# Substitutions in an antibody Fv against a SnoaL-like domain-containing protein

The target is a SnoaL-like domain-containing protein from Pseudomonadota: MRGLCYEKLFDNIDRKRMEDFLSFLTEDIKLSIANNPAASGKEEVRTIVGAFWQTINGLKHHIHHVIESDDYVVFESLVTYTRLDQKEVSVPCATIIKLRHELISEWRIYVDASPVFSAA

Our starting Fv, with VH and VL each numbered sequentially, is: VH: EVKLLESGGGLVKPGGSLKLSCTASGITVEDNEMSWVRQIPEKRLEWVASIDTSGITSYPDSVAGRFTISRDNVRNILYLQMSSLRSEDTALYYCARIDGTQYWGQGTLVTVSS VL: DIVMTQAAFSNPVTLGTSASISCRSTKSLQLSPFLKVLYWYLQKPGQSPQLLIYQASVRFSGVPNRFSSSGSGTDFTLRISRVEAEDVGVYYCAQLTYTPKTFGGGTKLEIK

The two are predicted to dock like this:
């Protein structure tokens, strides 16, 4: 791990603290969401993550299980999103990170976020 | 109820300075990315400044170095300090949150004229 | 800078008929299959802009279903079915993702 706990990592994400979130990443970070092409480097990550955060009023990670193997950590979670209509939706999410020198060099998110934007 | 109320607009000569204020209620300026957007009546909207929750500011080239966005987290006020004003800065200035559910003020008019 | 291009006027429309408003960007606004970073606003006379559509196709809360939007890449269209008198105003497209954030020049909808 980043020499810190993953609780701080997800707390920064849940508070939409972009620069603090980016500080956990290597300069050559590869981040992907589901079938999307990977974002390469911190600026592309800022763009993709920022664009998504702009479309929600909030999010909260509820981590259920953490699996560590070699330089990989897998998080099994439920993520609760607050939609722009103020309704909350929760979806299961798997997050895989790869560490290099206590920073995250790969970040892969497996989620079906379609309920966040569907009609209520 | 969220309300954003701008003040501090007025008539100023080219090269002058003016400080705009936006009093917020129903949201906190500390916890939200806040922006200033300007508009010449019935013309293009132009983004002019943002400050994020970490205090990082951003500006377009048209105002960079002349405008400074800031906030008073205790009084819940957003500011726009404008200097070296030019005639093309004449506009209605909106205080806004344009991230998530959007809120816009009514605007305060700045007129730069010799 | 990403330039957002709109025609300044739509053709005047008869109440109850449809209108379409186009927006073109100089850069693709489709970041992923589910992230199209195009916004539509309506500014009614004497009012601040109000959000209609975000993520290129998602209606904001309270926006009637006669408003719809489609498009991808660099070309987007807002459609208004059964135009009503309260739809009069200027429609803006915008991208709020890349710095500088940029708006289209606006398209004025008129009733004949």
């Amino acid at each position: 791990m980043r020499g810190l706990c993953y609780e701080k990592l997800f707390d920064n994400i849940d508070r939409k603290r972009m620069e603090d979130f980016l500080s956990f990443l290597t300069e050559d970070i590869k981040l992907s969401i589901a079938n999307n092409p990977a974002a390469s480097g911190k600026e592309e990550v800022r763009t993709i993550v920022g664009a998504f955060w702009q479309t929600i009023n909030g999010l909260k990670h509820h981590i259920h299980h953490v699996i560590e193997s070699d330089d990989y950590v897998v998080f099994e979670s439920l993520v609760t999103y607050t939609r722009l209509d103020q309704k909350e939706v929760s979806v299961p999410c798997a997050t895989i990170i790869k560490l290099r020198h206590e920073l995250i060099s790969e970040w892969r998110i497996y989620v079906d976020a379609s309920p966040v934007f569907s009609a209520a | 109820e969220v309300k954003l109320l701008e003040s501090g607009g007025g008539l100023v000569k080219p090269g002058g300075s003016l400080k705009l204020s936006c009093t917020a209620s129903g949201i906190t300026v500390e916890d939200n990315e806040m922006s200033w957007v300007r508009q010449i009546p019935e013309k293009r909207l132009e983004w002019v400044a943002s400050i994020d929750t970490s205090g990082i500011t951003s500006y377009p080239d048209s105002v960079a170095g002349r405008f400074t966005i800031s906030r008073d987290n205790v009084r819940n006020i957003l500011y726009l300090q404008m200097s070296s004003l030019r005639s093309e800065d004449t506009a209605l200035y909106y205080c806004a949150r344009i991230d998530g559910t959007q809120y816009w003020g009514q605007g305060t008019l700045v007129t730069v004229s010799s | 800078d990403i330039v957002m291009t709109q025609a300044a006027f739509s053709n005047p429309v008869t109440l109850g008929t449809s209108a379409s408003i186009s927006c073109r960007s100089t850069k693709s606004l489709q970041l992923s299959p589910f992230l199209k970073v195009l916004y539509w606003y309506l500014q009614k006379p004497g009012q601040s802009p109000q959000l209609l559509i975000y993520q290129a196709s998602v209606r904001f809360s309270g926006v009637p279903n006669r408003f719809s939007s489609s498009g991808s890449g660099t070309d987007f269209t807002l459609r208004i079915s059964r135009v009503e008198a309260e739809d009069v105003g200027v429609y803006y497209c915008a991208q709020l993702t890349y710095t500088p954030k940029t708006f289209g020049g606006g398209t004025k909808l008129e009733i004949k």

Every structure and binding outcome here is a computer prediction, and none has been measured.

1. We begin with VH S54->Q in CDR-H2, where the serine only grazes target R17 and D20. Versus the starting design, this mutant is predicted to bind better. The glutamine lies against target R17, E19 and D20, and hydrogen-bonds to the backbone of M18, E19 and D20 and to the D20 side chain. Its extra length probably brings an amide within reach of groups that serine cannot engage. This mutant becomes the baseline, the best design so far, on which we build.

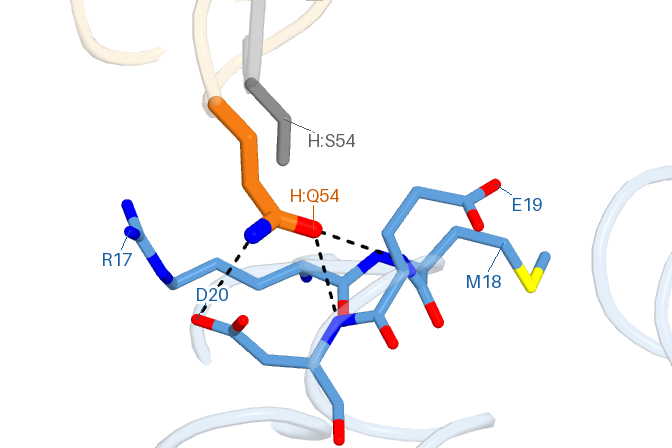
VH S54->Q beside target R17, M18, E19 and D20, with the old side chain in gray, the new one in orange and the target's residues in blue. Dashes in these pictures mark polar contacts in a single prediction; the text follows the consensus of the predictions, so the two can differ.

2. VL L35->I changes a CDR-L1 leucine that rests on target A51, in a helix. Predicted binding stays put. The isoleucine only brushes target I48 and A51, while VL Y54 picks up target F117. A snug fit at this position seems dispensable, and we keep the baseline.

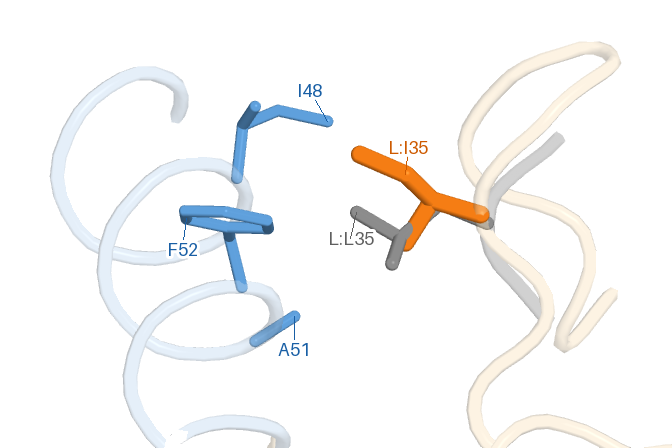
VL L35->I beside target I48, A51 and F52.

3. VL F60->L replaces a CDR-L2 ring that leans on target L84. For this mutant, the modelled strength of binding persists. The leucine makes no lasting contact, and VL S61 lets go of target D85, which suggests that this edge of the interface contributes little. The baseline is unchanged.

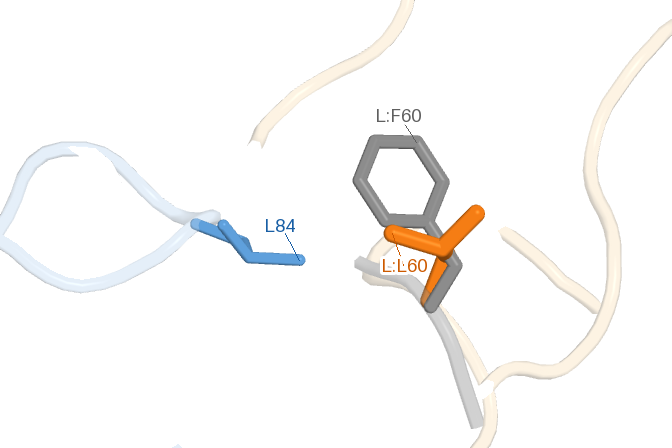
VL F60->L with target L84.

4. Now take VH Q54->R / VH D99->Q / VL L31->I. VH Q54 holds target R17 through D20; VH D99, in CDR-H3, forms a salt bridge with target K16 and touches target Q54; and VL L31, in CDR-L1, sits against target T47 and I48. The combination is expected to lower affinity sharply. The arginine gains a salt bridge to target D20 but gives up the backbone hydrogen bonds. VH Q99 loses the bridge to target K16, VL I31 keeps only target I48, and VH R97 loses its hydrogen bond to target N57. Any of these losses could matter, and we keep none of the substitutions.

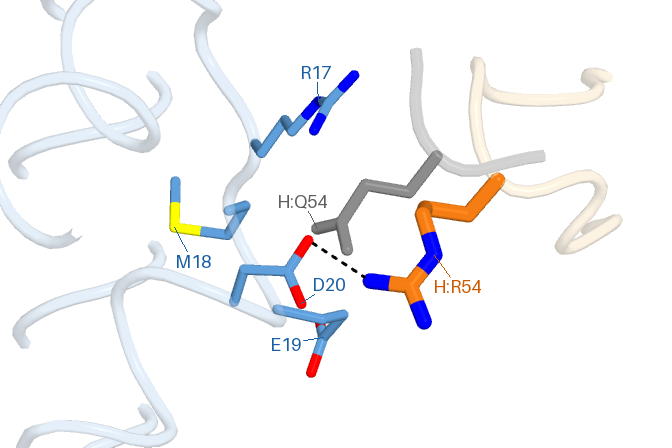
VH Q54->R beside target R17, M18, E19 and D20.

5. VL K101->R alters a CDR-L3 lysine that scarcely reaches target Q54. Versus the baseline, the mutant is predicted to bind equally well. The arginine is just as peripheral, so exchanging one long cation for another probably changes little. Lysine stays.

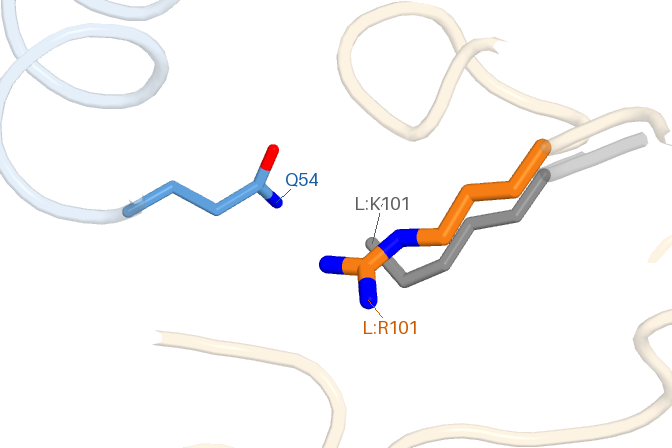
VL K101->R with target Q54.

6. VL Y54->R takes us to a framework tyrosine that lies against target T55 and L84. Here, computed binding goes down. The arginine keeps target L84 but loses T55, and VL S61 parts from target D85. A plausible reason is that a charge sits poorly beside the nonpolar side chain of target L84. We retain the tyrosine.

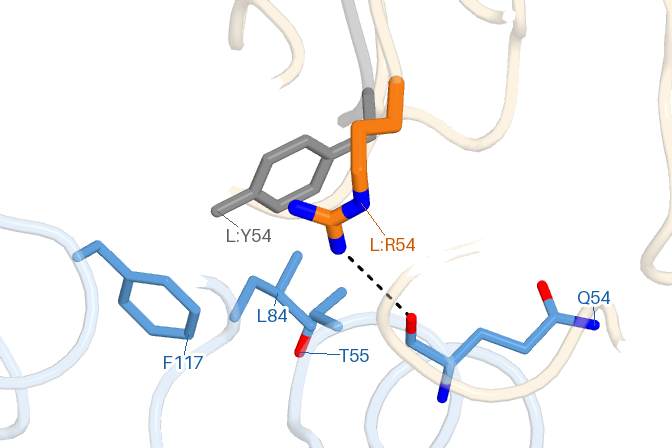
VL Y54->R with target Q54, T55, L84 and F117.

7. VL L31->G / VL S32->Q / VL P33->L rewrites a stretch of CDR-L1. The leucine covers target T47 and I48, the serine touches and hydrogen-bonds to target N36, and the proline skims that same asparagine. For this mutant, the predicted strength of binding shrinks greatly. The glycine has no stable contact, although VL Q32 reaches target I48, VL L33 meets target I33 and I48, and VL F34 finds target F117. Adding glycine while removing proline may loosen the loop, on top of the lost leucine contacts, but we cannot separate these effects. The baseline stands.

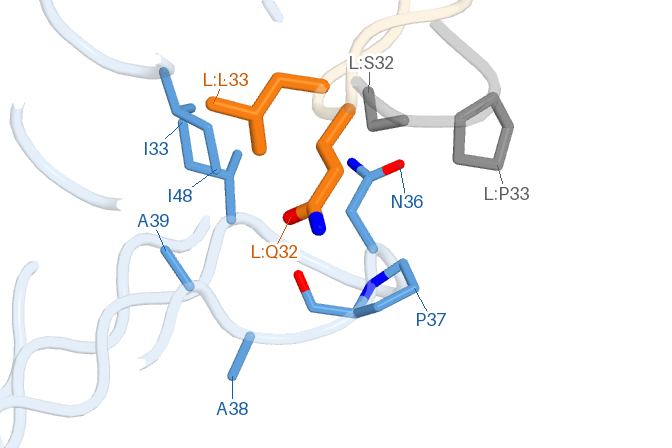
VL S32->Q / VL P33->L with target I33, N36, P37 and I48.

8. VL Y54->M returns to the tyrosine on target T55 and L84. This substitution is expected to leave affinity intact. Methionine keeps target L84, and neighboring VL Q55 now touches target T55 and hydrogen-bonds to the backbone of target A51. Meanwhile, VL S32 and S61 lose their close fit with target N36 and D85, respectively. An uncharged, hydrophobic side chain apparently can stand in for the ring, but the baseline keeps tyrosine.

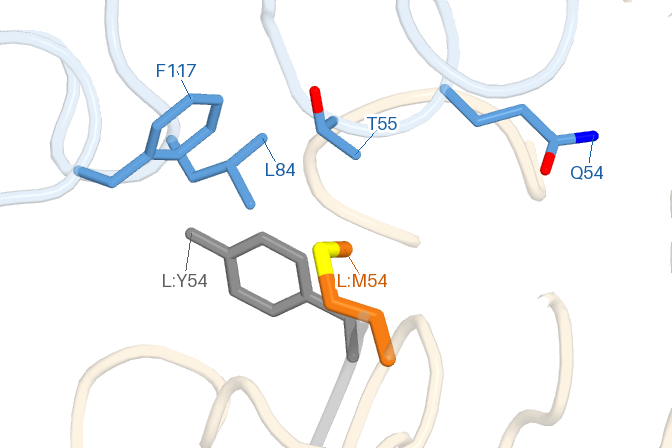
VL Y54->M with target Q54, T55, L84 and F117.

9. VL S32->Q now comes alone, replacing the serine that hydrogen-bonds to target N36. Versus the baseline, it is predicted to bind better. The glutamine hydrogen-bonds to the backbone of target P37 and lies along target I48, while VL P33 settles against target P37 and VL F34 against target N36. The longer side chain seems to span the target's loop and helix. This also suggests that the trouble in mutant 7 involves the substitutions at VL 31 or 33. We carry this mutant forward as the baseline.

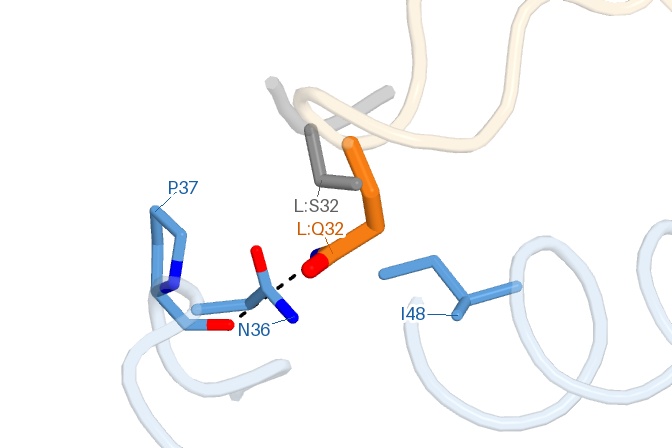
VL S32->Q beside target N36, P37 and I48.

10. Next is VH T53->V / VH T101->R / VL F34->W. In CDR-H2, VH T53 hydrogen-bonds to the backbone of target K16. In CDR-H3, VH T101 bonds to target N57 through both backbone and side chain, and to the backbone of target L84. In CDR-L1, VL F34 touches target N36. Predicted binding goes up. The valine trades its predecessor's hydrogen bond for contact with target R17. The arginine loses the side-chain bond to target N57, keeps the others and reaches target Q86. The tryptophan spreads over target I33, N36 and F52, and VL Y39 closes against target Q54. Burying more nonpolar surface may help, though no single substitution can claim the credit. All three enter the baseline.

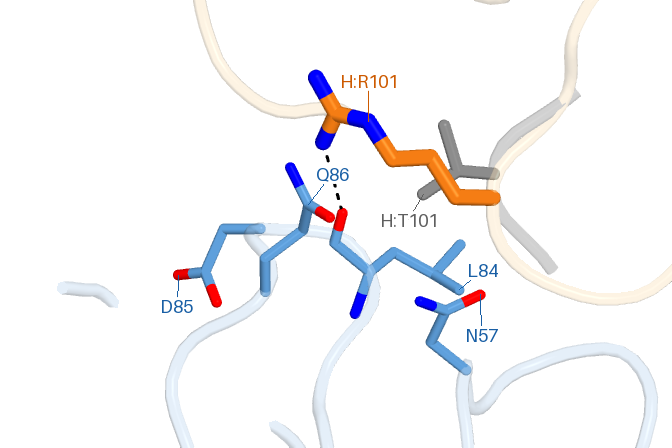
VH T101->R beside target N57, L84, D85 and Q86.

11. Consider VH V53->Q / VH Q54->S / VL T97->N. The valine touches target R17, the glutamine bonds along target M18 to D20, and the CDR-L3 threonine lightly contacts target T47, A51 and Q54. For this mutant, the computed strength of binding shrinks dramatically. VH Q53 meets target K16 and R17, and VL N97 touches target A51 and hydrogen-bonds to target Q54, but VH S54 keeps only a hydrogen bond to target D20. Given mutant 1, the lost backbone bonds are a likely cause, though the other substitutions may contribute. We discard the set.

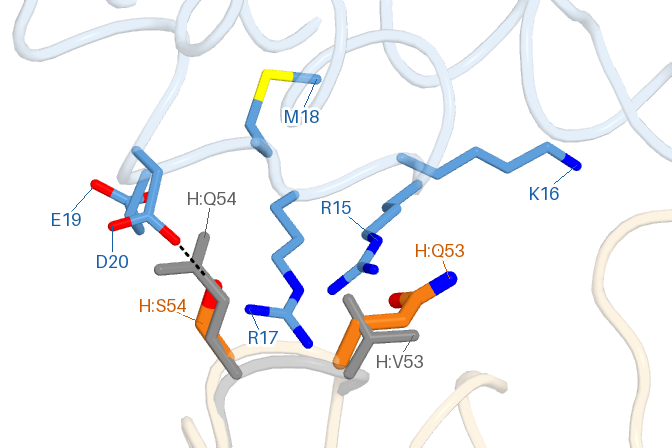
VH V53->Q / VH Q54->S with target R15 through D20.

12. VL Y54->K again replaces the tyrosine resting on target T55 and L84. This substitution is expected to lower affinity a great deal. Lysine keeps only target L84, VL Y39 fits less closely against target Q54, and VL Q55 loses target F117. Methionine also loses direct contact with target T55 and is tolerated, so the positive charge shared by lysine and arginine is the likelier problem. Tyrosine remains.

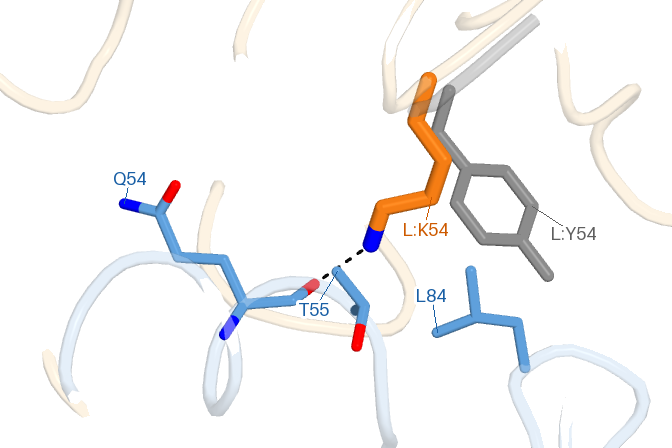
VL Y54->K with target Q54, T55 and L84.

13. VL Y98->P removes a CDR-L3 ring that leans on target T47. Versus the baseline, the mutant is predicted to bind about as well. Proline makes no lasting contact, and VL Y39 loses its hold on target Q54. However, VL T97 now touches target T47 and A51 and hydrogen-bonds to target Q54, which may compensate. The baseline stays as it is.

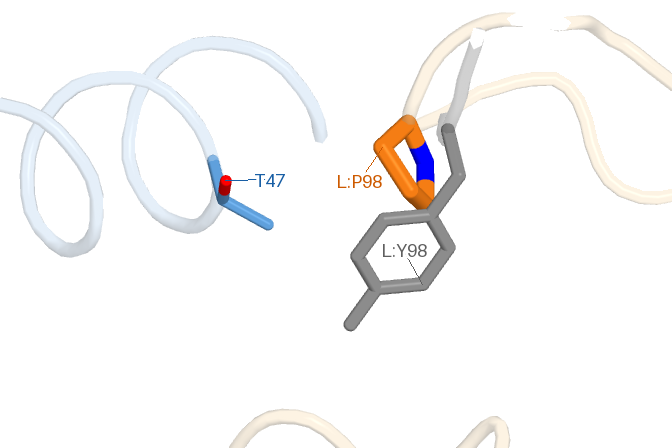
VL Y98->P with target T47.

14. VL L35->W enlarges a leucine that now contacts both target I48 and A51. Modelled binding holds steady. The new tryptophan touches target A51 and F52, but VL W34 loses target I33 and F52, and VL Q32 shifts from target I48 to N36. The adjacent tryptophans may compete for one hydrophobic patch, leaving no net gain. We keep leucine.

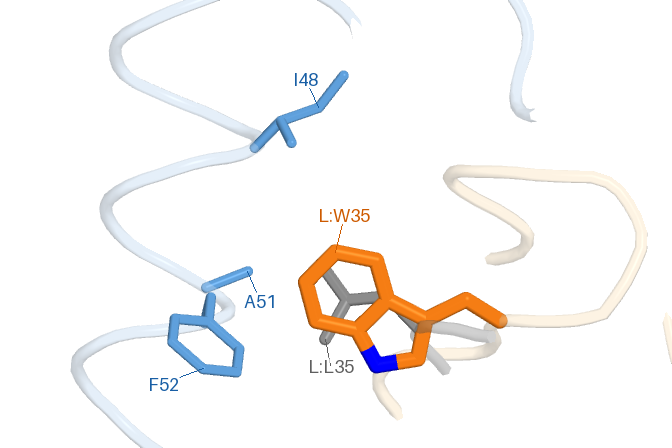
VL L35->W beside target I48, A51 and F52.

15. VL S61->A removes the hydroxyl from a CDR-L2 serine that touches target D85. For this mutant, the predicted strength of binding persists. Alanine makes the same contact, so the hydroxyl appears unnecessary. The baseline is unchanged.

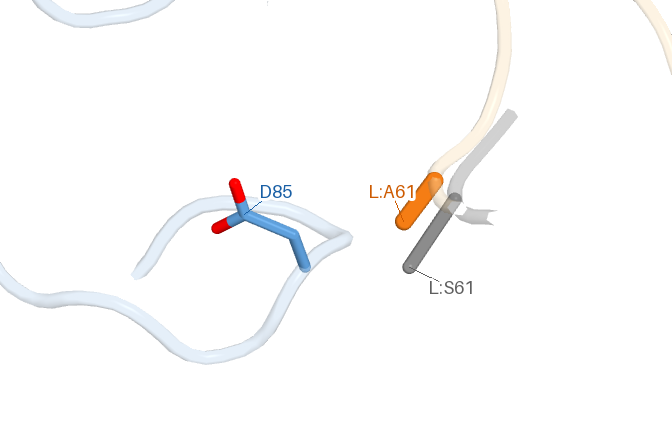
VL S61->A beside target D85.

16. VH Q54->K changes only the glutamine that bonds along target M18 to D20. The substitution is expected to lower affinity. Like arginine in mutant 4, lysine forms a salt bridge with target D20 and loses the other contacts. A charge pair apparently cannot replace an amide that both donates and accepts hydrogen bonds. Glutamine stays.

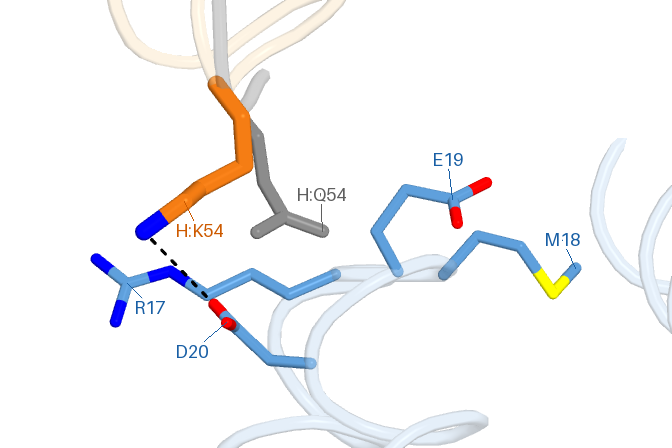
VH Q54->K beside target R17, M18, E19 and D20.

17. VL L96->T changes a CDR-L3 leucine whose backbone hydrogen-bonds to target Q54. Versus the baseline, the mutant is predicted to bind worse. That backbone bond survives, and both the threonine side chain and VH D99 add hydrogen bonds to target Q54. But VH D99 loses its salt bridge with target K16, VH R101 its backbone bond to target N57, and VL Y39 its close fit with target Q54. The leucine may help position the neighboring CDR-H3, and we retain it.

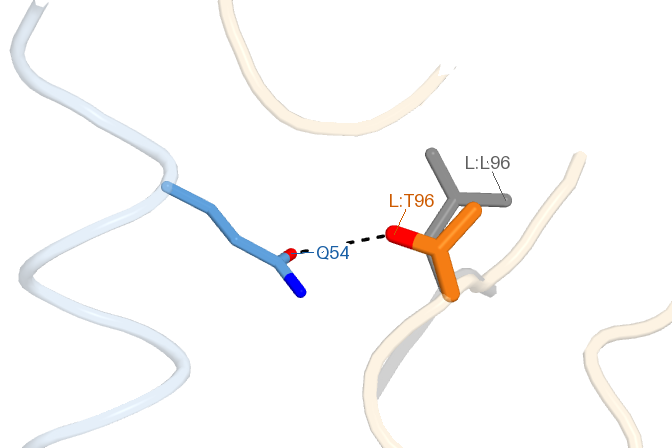
VL L96->T with target Q54.

The best design overall is mutant 10, which carries VH T53->V / VH S54->Q / VH T101->R / VL S32->Q / VL F34->W. It is predicted to bind far better than the starting Fv, and its interface is modelled with confidence.

Its sequence is: VH: EVKLLESGGGLVKPGGSLKLSCTASGITVEDNEMSWVRQIPEKRLEWVASIDVQGITSYPDSVAGRFTISRDNVRNILYLQMSSLRSEDTALYYCARIDGRQYWGQGTLVTVSS VL: DIVMTQAAFSNPVTLGTSASISCRSTKSLQLQPWLKVLYWYLQKPGQSPQLLIYQASVRFSGVPNRFSSSGSGTDFTLRISRVEAEDVGVYYCAQLTYTPKTFGGGTKLEIK

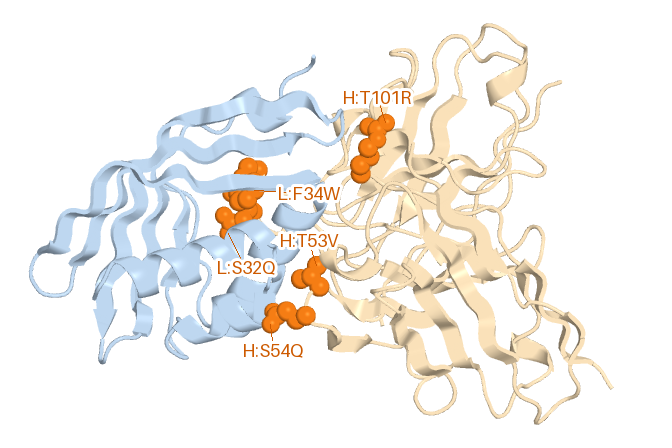
The whole final complex, with the target in pale blue, the binder in pale orange and the side chains that differ from the start as orange spheres.

So what does this target want from a binder? Most clearly, the predictions favor glutamine at VH 54 and VL 32, where a long, neutral amide reaches the target's backbone at M18 to D20 and at P37. They also favor VH V53, VH R101 and VL W34, though only as a group. In the favored design, hydrophobic VL L31, W34 and L35 cover the patch around target I33, I48, A51 and F52. VH G100, VL Y39 and VL L96 hydrogen-bond to target Q54, VH R97 and R101 hold target N57, and the acidic VH D99 pairs with target K16. Beside target L84, the predictions prefer an uncharged tyrosine or methionine at VL 54, while VL 35, 60, 61, 98 and 101 tolerate the substitutions we have seen.

The predictions argue against a positive charge at VH 54 or VL 54, against shortening VH 54 to serine, and against combining glycine at VL 31 with the loss of VL P33. They also disfavor replacing the leucine at VL 96 with threonine, where new hydrogen bonds come with lost contacts elsewhere in the interface.